# Fitting a minibinder to a basic strand of a NUDIX protein

How does a small protein hold on to an exposed strand lined with lysine and arginine? Their long side chains are flexible, their charges are comfortable in water, and so are the backbone groups beneath them. This is the problem posed by our target, a NUDIX domain-containing protein, for a 65-residue minibinder. Every structure and every effect on binding described here comes from computation rather than experiment.

Target sequence: MYKNYRKGIFCVVYYRKEFLLLHRKLHWKGWEFPKGGIKRGESKEKAALREVKEETGLDVLKLRKFPVKGRFTYDKRTQASRKARGATYVLFSALVEKNKVRLCRKEHDGFRWCSAEEALGLLTWPNQRHCLEIVAKSLGIRK

Starting binder: MDPIIEIEKNPDGKSLTITVTRYNEDGSVAKQRTITLPGVKNIAEIKSVSVDSDNPDSIKYKLEE

This is the structural model for those sequences.
């Protein structure tokens, strides 16, 4: 039984009033924004930049770190694969240019630029919907 | 409240701006501090950013080697 949590980041990627969602195919199917683990010796900022570049191919113009943290528990299969009970996260947002998205096809098979309301309807997980609300409020898009 | 930290490429392509903002409970800006890093062009050159708890008006940062 695993008791450890992997340290990670969530990063809400946006351009103007649109948010980039990725369609997950690895381990589960659904919509999410970029996320990933922090590597040994890597800062949270570096991890956010790396994950956005790896998963979307996009370069970040503005990175914002929110005082928002959380954690979640993996399902059994993911626990076995990751050798961890779950992950913690720190929330970022990343402004990008709306350039050609280049997916990491191993994990994701699609993407969509969404309004805040569309994103809230598509995001699979409640913690990601909460994080999107926080970012959208910070941008003056939602009240 | 804990501050929001922003790192942004300036339009001139030659510098970055770091902004630290504290908000009141009602959402208004309580305090904001900005520094510009001339000659630092890419956000990836920033290793870390922090705020000194003993001097909340200071912004500490580290650059990649």
């Amino acid at each position: 039984m695993y008791k450890n949590y992997r340290k990670g980041i969530f990063c809400v990627v946006y351009y103007r009033k649109e948010f980039l969602l990725l369609h997950r195919k690895l381990h589960w199917k659904g919509w999410e924004f970029p996320k990933g683990g922090i590597k040994r010796g890597e800062s949270k900022e570096k991890a956010a930049l790396r994950e956005v570049k790896e998963e979307t191919g996009l370069d970040v113009l503005k990175l914002r770190k929110f005082p928002v943290k959380g954690r979640f528990t993996y399902d059994k299969r993911t626990q076995a694969s990751r050798k961890a009970r779950g992950a913690t996260y720190v929330l970022f947002s990343a402004l990008v240019e709306k350039n050609k998205v280049r997916l990491c096809r191993k994990e994701h098979d699609g993407f969509r630029w969404c309004s805040a309301e569309e994103a809230l309807g598509l995001l699979t997980w409640p913690n990601q919907r909460h994080c999107l609300e926080i970012v959208a409020k910070s941008l003056g898009i939602r009240k | 409240m804990d501050p929001i930290i922003e790192i942004e490429k300036n339009p001139d392509g030659k510098s970055l701006t770091i902004t630290v903002t504290r908000y009141n409970e009602d959402g208004s800006v309580a305090k904001q501090r900005t520094i510009t890093l001339p000659g630092v062009k890419n956000i990836a050159e920033i290793k870390s950013v922090s705020v000194d708890s003993d001097n909340p008006d200071s912004i500490k940062y580290k650059l990649e080697e």

At the outset, the binder's first strand runs along the target's, with Ile5, Ile7 and Lys9 making backbone hydrogen bonds to target Lys65, Leu63 and Leu61, respectively. Binder Ile43 rests on a patch around target Leu49, and binder Glu64 pairs with Lys46 on a target helix. Each step is compared with the reference, meaning the best design so far.

## Glu6 to Asp

With Glu6 to Asp, the modelled complex seems more tightly bound. On the binder's first strand, Glu6 forms salt bridges with target Lys62 and Arg64. Aspartate still lies against both but bridges only to Arg64. Its shorter side chain may cost less to immobilize, although the contacts alone don't explain the gain. Asp6 enters the reference.

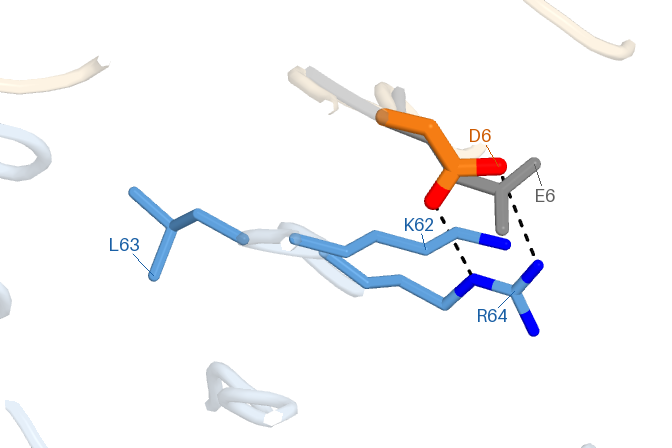
Glu6 to Asp beside target Lys62, Leu63 and Arg64, with the old side chain gray, the new one orange and the target's residues blue. Each close-up shows one of several predicted models, with close polar atoms joined by dashes; the text follows the consensus of the predictions, so the two can differ.

## Pro3 to Phe

Judged against the reference, Pro3 to Phe greatly diminishes predicted binding. Either residue, in the loop before the first strand, only grazes target Lys65 and Pro67, while binder Glu64 stops packing against target Lys46. The ring gains nothing, and I suspect proline's rigidity helps set up the strand.

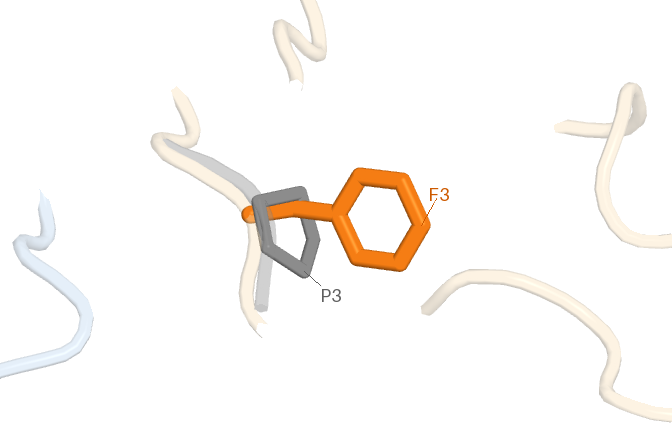
Pro3 to Phe, with no target residue near enough to draw.

## Glu8 to Pro

The Glu8 to Pro variant is predicted to be a much worse binder than the reference. Glu8 lies against target Lys62, whereas the variant has no reliable docked position. Proline lacks an amide hydrogen and fits poorly within a sheet, so it probably distorts the strand between the target-bonded Ile7 and Lys9.

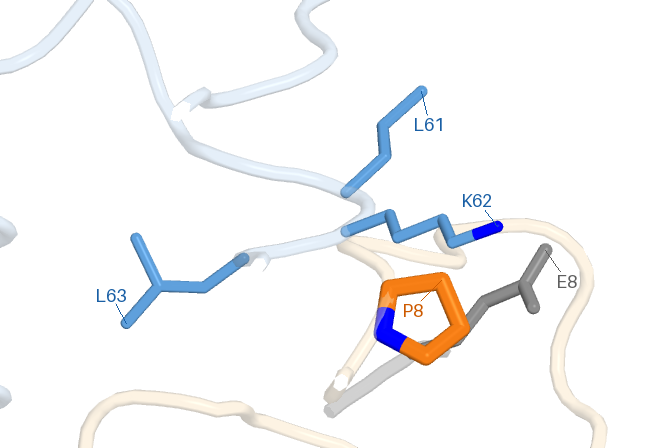
Glu8 to Pro, overlaid on the earlier design's pose, with target Leu61, Lys62 and Leu63.

## Ile4 to Val and Arg22 to Lys

The variant with Ile4 to Val and Arg22 to Lys looks like a better binder in the model. Val4 keeps isoleucine's contacts with target Arg64 and Pro67, and position 22, on the second strand, has no lasting target contact either way. Binder Met1 now settles on Pro67, and binder Asp2 gains a salt bridge to target Lys69. The smaller valine might let the N-terminus sit closer, but the two effects can't be separated. Both substitutions are carried forward.

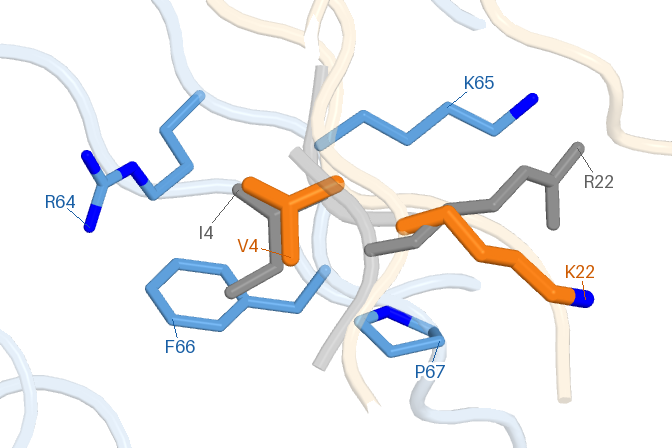
Ile4 to Val and Arg22 to Lys, with target Arg64, Lys65, Phe66 and Pro67.

## Ile5 to Asn

I'd call Ile5 to Asn a loser for predicted binding. The backbone hydrogen bond to target Lys65 survives, but the packing against it goes, as do the new Met1 and Asp2 interactions. Asparagine is less suited to a strand and offers little nonpolar surface for the lysine's hydrocarbon stem, which may account for the loss.

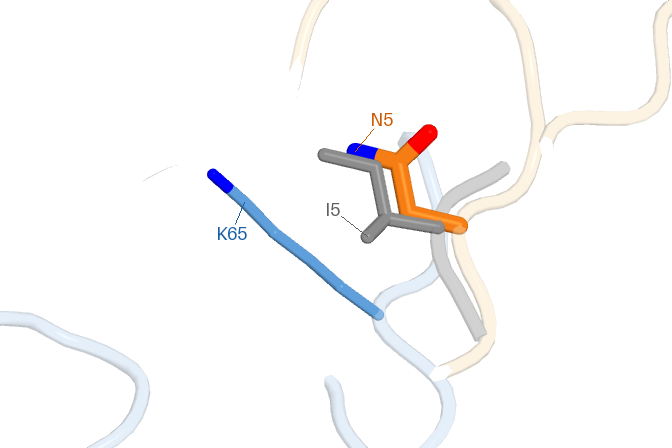
Ile5 to Asn beside target Lys65.

## Glu8 to Val and Val49 to Lys

With Glu8 to Val and Val49 to Lys, the computed complex seems far more loosely bound. Val8 still leans on target Lys62 but has no charge to complement it. On the binder's fourth strand, Val49 brushes target Glu45, and lysine makes no stable contact despite its opposite charge. Binder Ile43 also trades target Leu61 for Leu63. Either substitution could be responsible.

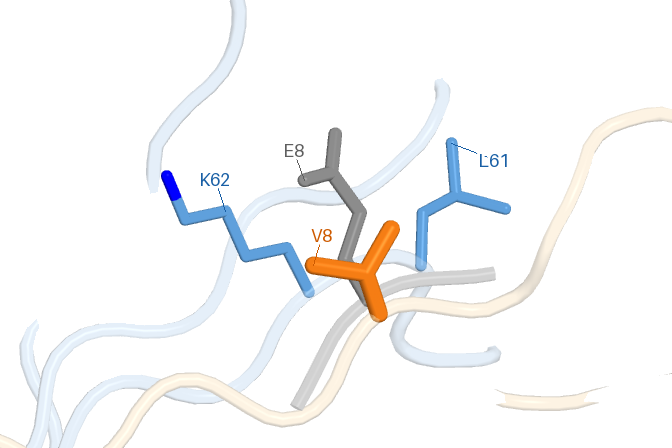
Glu8 to Val with target Leu61 and Lys62.

## Ser58 to Glu

Relative to the reference, Ser58 to Glu weakens predicted binding. Neither side chain holds the target from this loop, yet binder Met1 and Asp2 lose their contacts with target Pro67 and Lys69. Nothing local explains that, but extra negative charge is evidently no automatic benefit against this basic site.

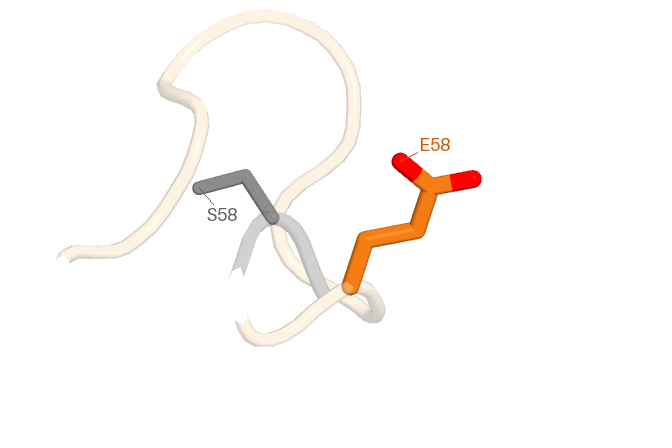
Ser58 to Glu, with no target residue within drawing range.

## Asp6 to Leu and Glu8 to Pro

The variant combining Asp6 to Leu and Glu8 to Pro is expected to bind much worse than the reference. It removes both acids facing target Lys62 and Arg64, and no dependable binding mode emerges. Since Pro8 alone has the same effect, we learn little about leucine.

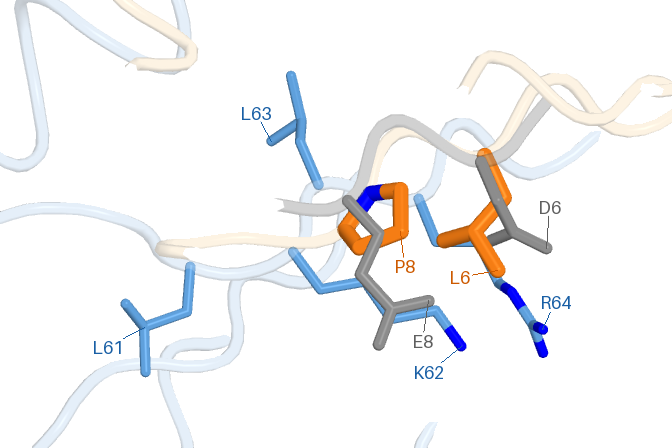
Asp6 to Leu and Glu8 to Pro, overlaid on the earlier design's pose, with target Leu61 through Arg64.

## Ile5 to Arg

The Ile5 to Arg variant looks like a poorer binder in the prediction. Arginine preserves both the backbone bond and the packing with target Lys65, but puts a positive charge beside it. Binder Met1 and Val4 leave target Pro67, and the Asp2 salt bridge breaks. Taken with asparagine, this suggests a preference for a nonpolar, strand-forming residue.

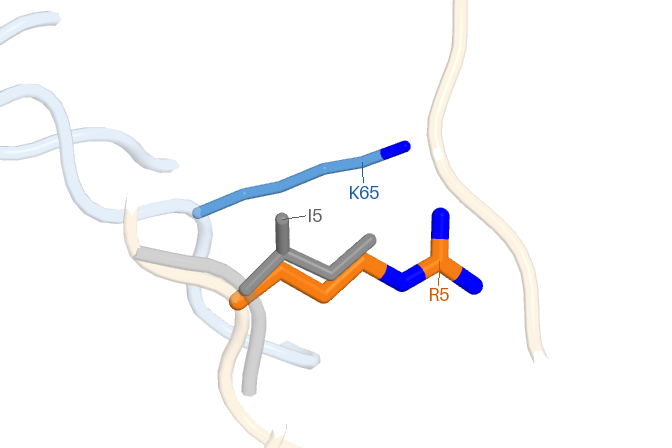
Ile5 to Arg beside target Lys65.

## Asp2 to Ser

I'd count Asp2 to Ser as a loss for computed binding. Aspartate in this loop rests on target Pro67 and pairs with Lys69. Neutral serine gives up the salt bridge and hardly reaches the proline, which binder Met1 also leaves. The carboxylate probably helps tether the N-terminus.

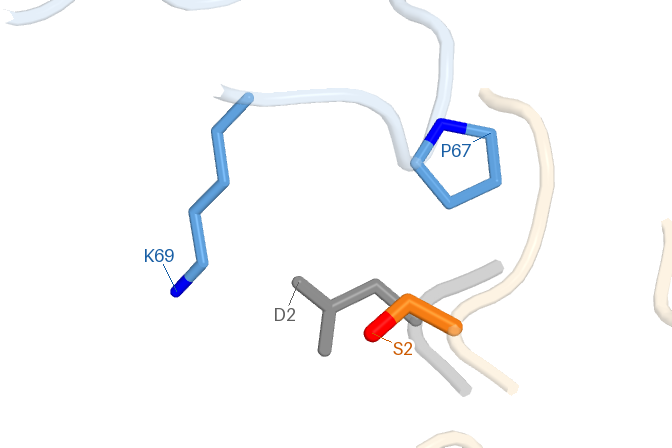
Asp2 to Ser with target Pro67 and Lys69.

## Glu64 to Arg

With Glu64 to Arg, the predicted complex seems much less tightly bound. Near the binder's C-terminus, packing and a salt bridge with target Lys46 give way to two neighboring positive charges. Binder Ala44 also loses a backbone hydrogen bond to Lys46, and Met1 and Asp2 lift off target Pro67. Exchanging attraction for repulsion is the likely cause.

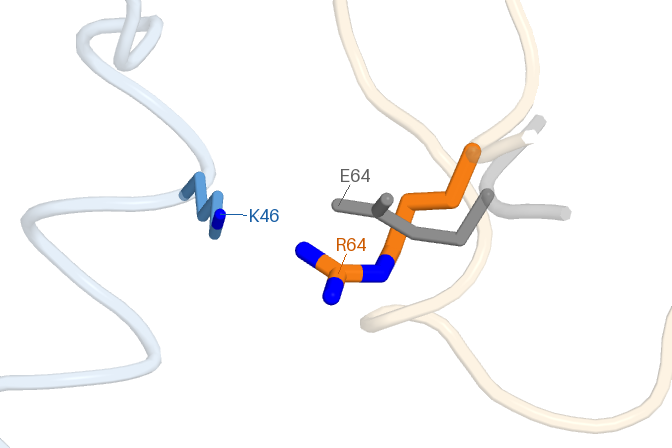
Glu64 to Arg beside target Lys46.

## Val49 to His

Against the reference, Val49 to His sharply reduces modelled binding. Histidine loses valine's faint contact with target Glu45. Binder Ser48 gains a hydrogen bond to that glutamate, but Asp2 lets go of the target, and Ile43 shifts from target Leu61 to Leu63, as in the Lys49 variant. Valine's role may be to support the binder's own sheet.

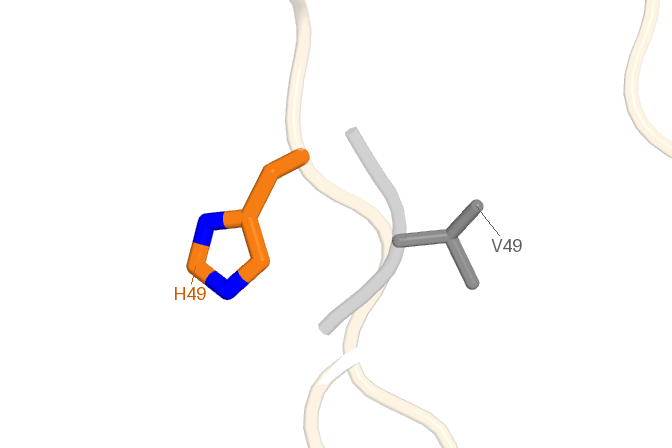
Val49 to His, with the old binder overlaid on the new pose and no target residue near enough to show.

## Asp6 to Glu

The Asp6 to Glu variant comes out as a far worse binder in the calculation. Restoring glutamate recovers the salt bridge to target Lys62 alongside that to Arg64, while binder Met1 slips off target Pro67. These changes hardly explain so large a drop, but the shorter acid is now favored in two backgrounds despite making fewer salt bridges.

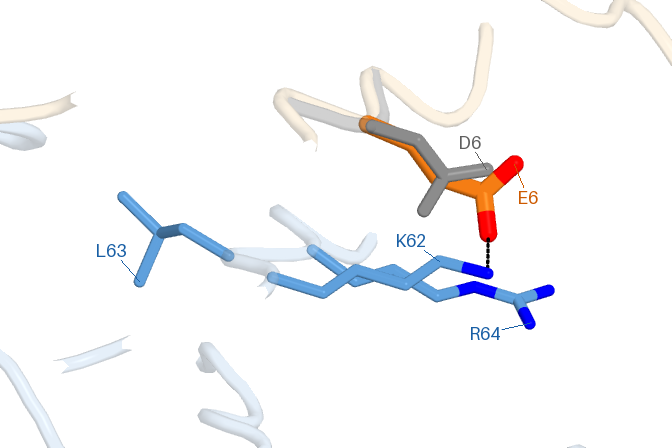
Asp6 to Glu with target Lys62, Leu63 and Arg64.

## Glu64 to Gln

The Glu64 to Gln variant looks like a weaker binder in the model. Glutamine has nearly glutamate's shape, yet it only skims target Lys46, and the Ala44 hydrogen bond to that residue goes too. Because no repulsion is introduced, I infer that the negative charge itself contributes.

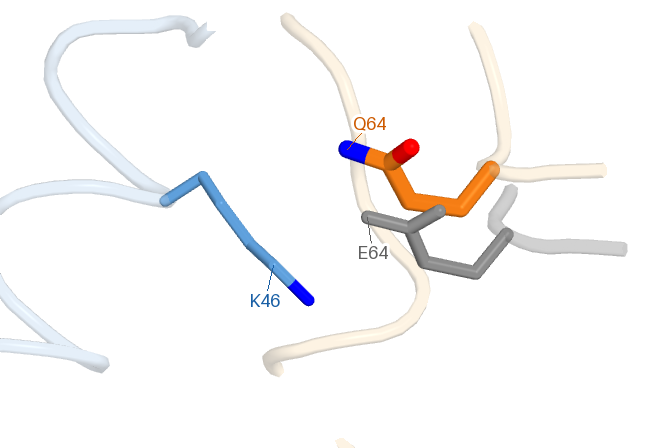
Glu64 to Gln beside target Lys46.

## Ile43 to Val

I'd call Ile43 to Val a winner for predicted binding. From a binder loop, isoleucine packs against target Leu49, Val60, Leu61 and Lys62. Valine, one carbon smaller, keeps the hydrophobic partners and drops the lysine, so it may fit this patch with less crowding. Val43 joins the reference.

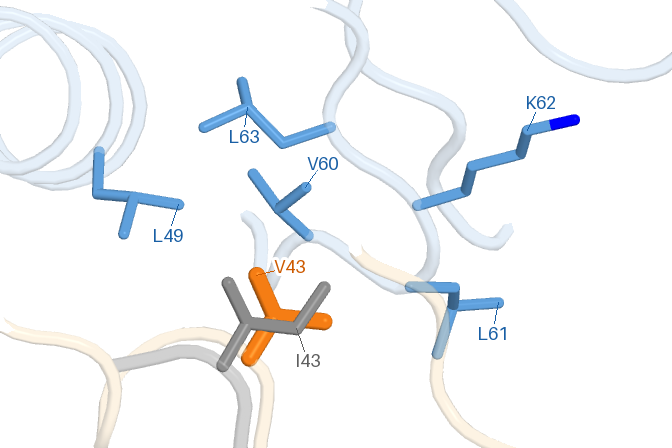
Ile43 to Val with target Leu49, Val60, Leu61, Lys62 and Leu63.

## Glu64 to Arg alongside Val43

With Glu64 to Arg in the Val43 background, the modelled complex seems more loosely bound. This time arginine makes no persistent target contact, and binder Asp2 stops packing on target Pro67. The common thread at position 64 is the missing salt bridge to target Lys46, so glutamate stays.

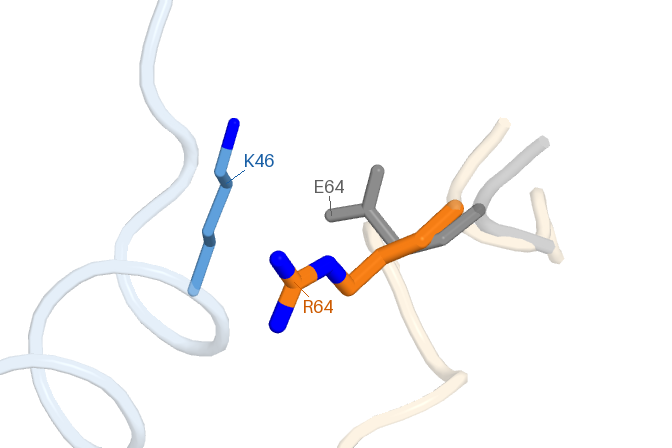
Glu64 to Arg in the Val43 design, with target Lys46.

## What this target wants

The best design carries Ile4 to Val, Glu6 to Asp, Arg22 to Lys and Ile43 to Val. It is predicted to bind far better than the starting design, with a confidently modelled interface.

Final binder: MDPVIDIEKNPDGKSLTITVTKYNEDGSVAKQRTITLPGVKNVAEIKSVSVDSDNPDSIKYKLEE

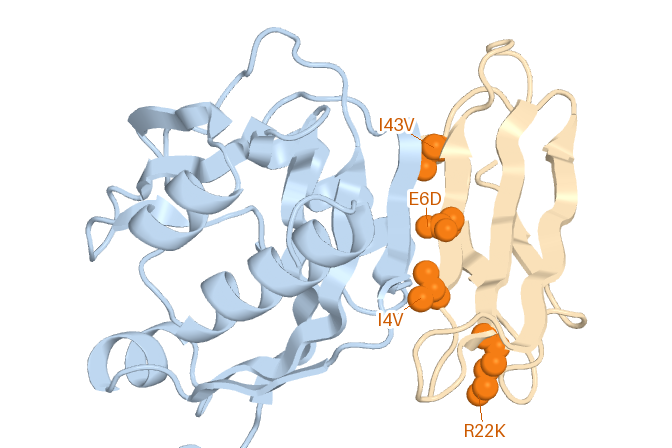
The final complex, with the target pale blue, the binder pale orange and the side chains that differ from the start as orange spheres.

The predictions favor an unbroken binder strand whose positions 5, 7 and 9 pair with the backbone of target Lys65, Leu63 and Leu61. They prefer compact nonpolar side chains around it: isoleucine at binder position 5, and valine at 43 against target Leu49, Val60 and Leu61. Valine at 4, against target Arg64 and Pro67, is compatible, though never tested alone.

They also favor acids with specific partners: binder Asp2 for target Lys69, the short Asp6 for Arg64, and Glu64 for Lys46, with Glu8 retained beside Lys62. They argue against proline at binder position 8, asparagine or arginine at 5, an acid at 58, and removing or reversing the charge at 64. Binder Pro3 and Val49 seem worth keeping, even though they scarcely meet the target.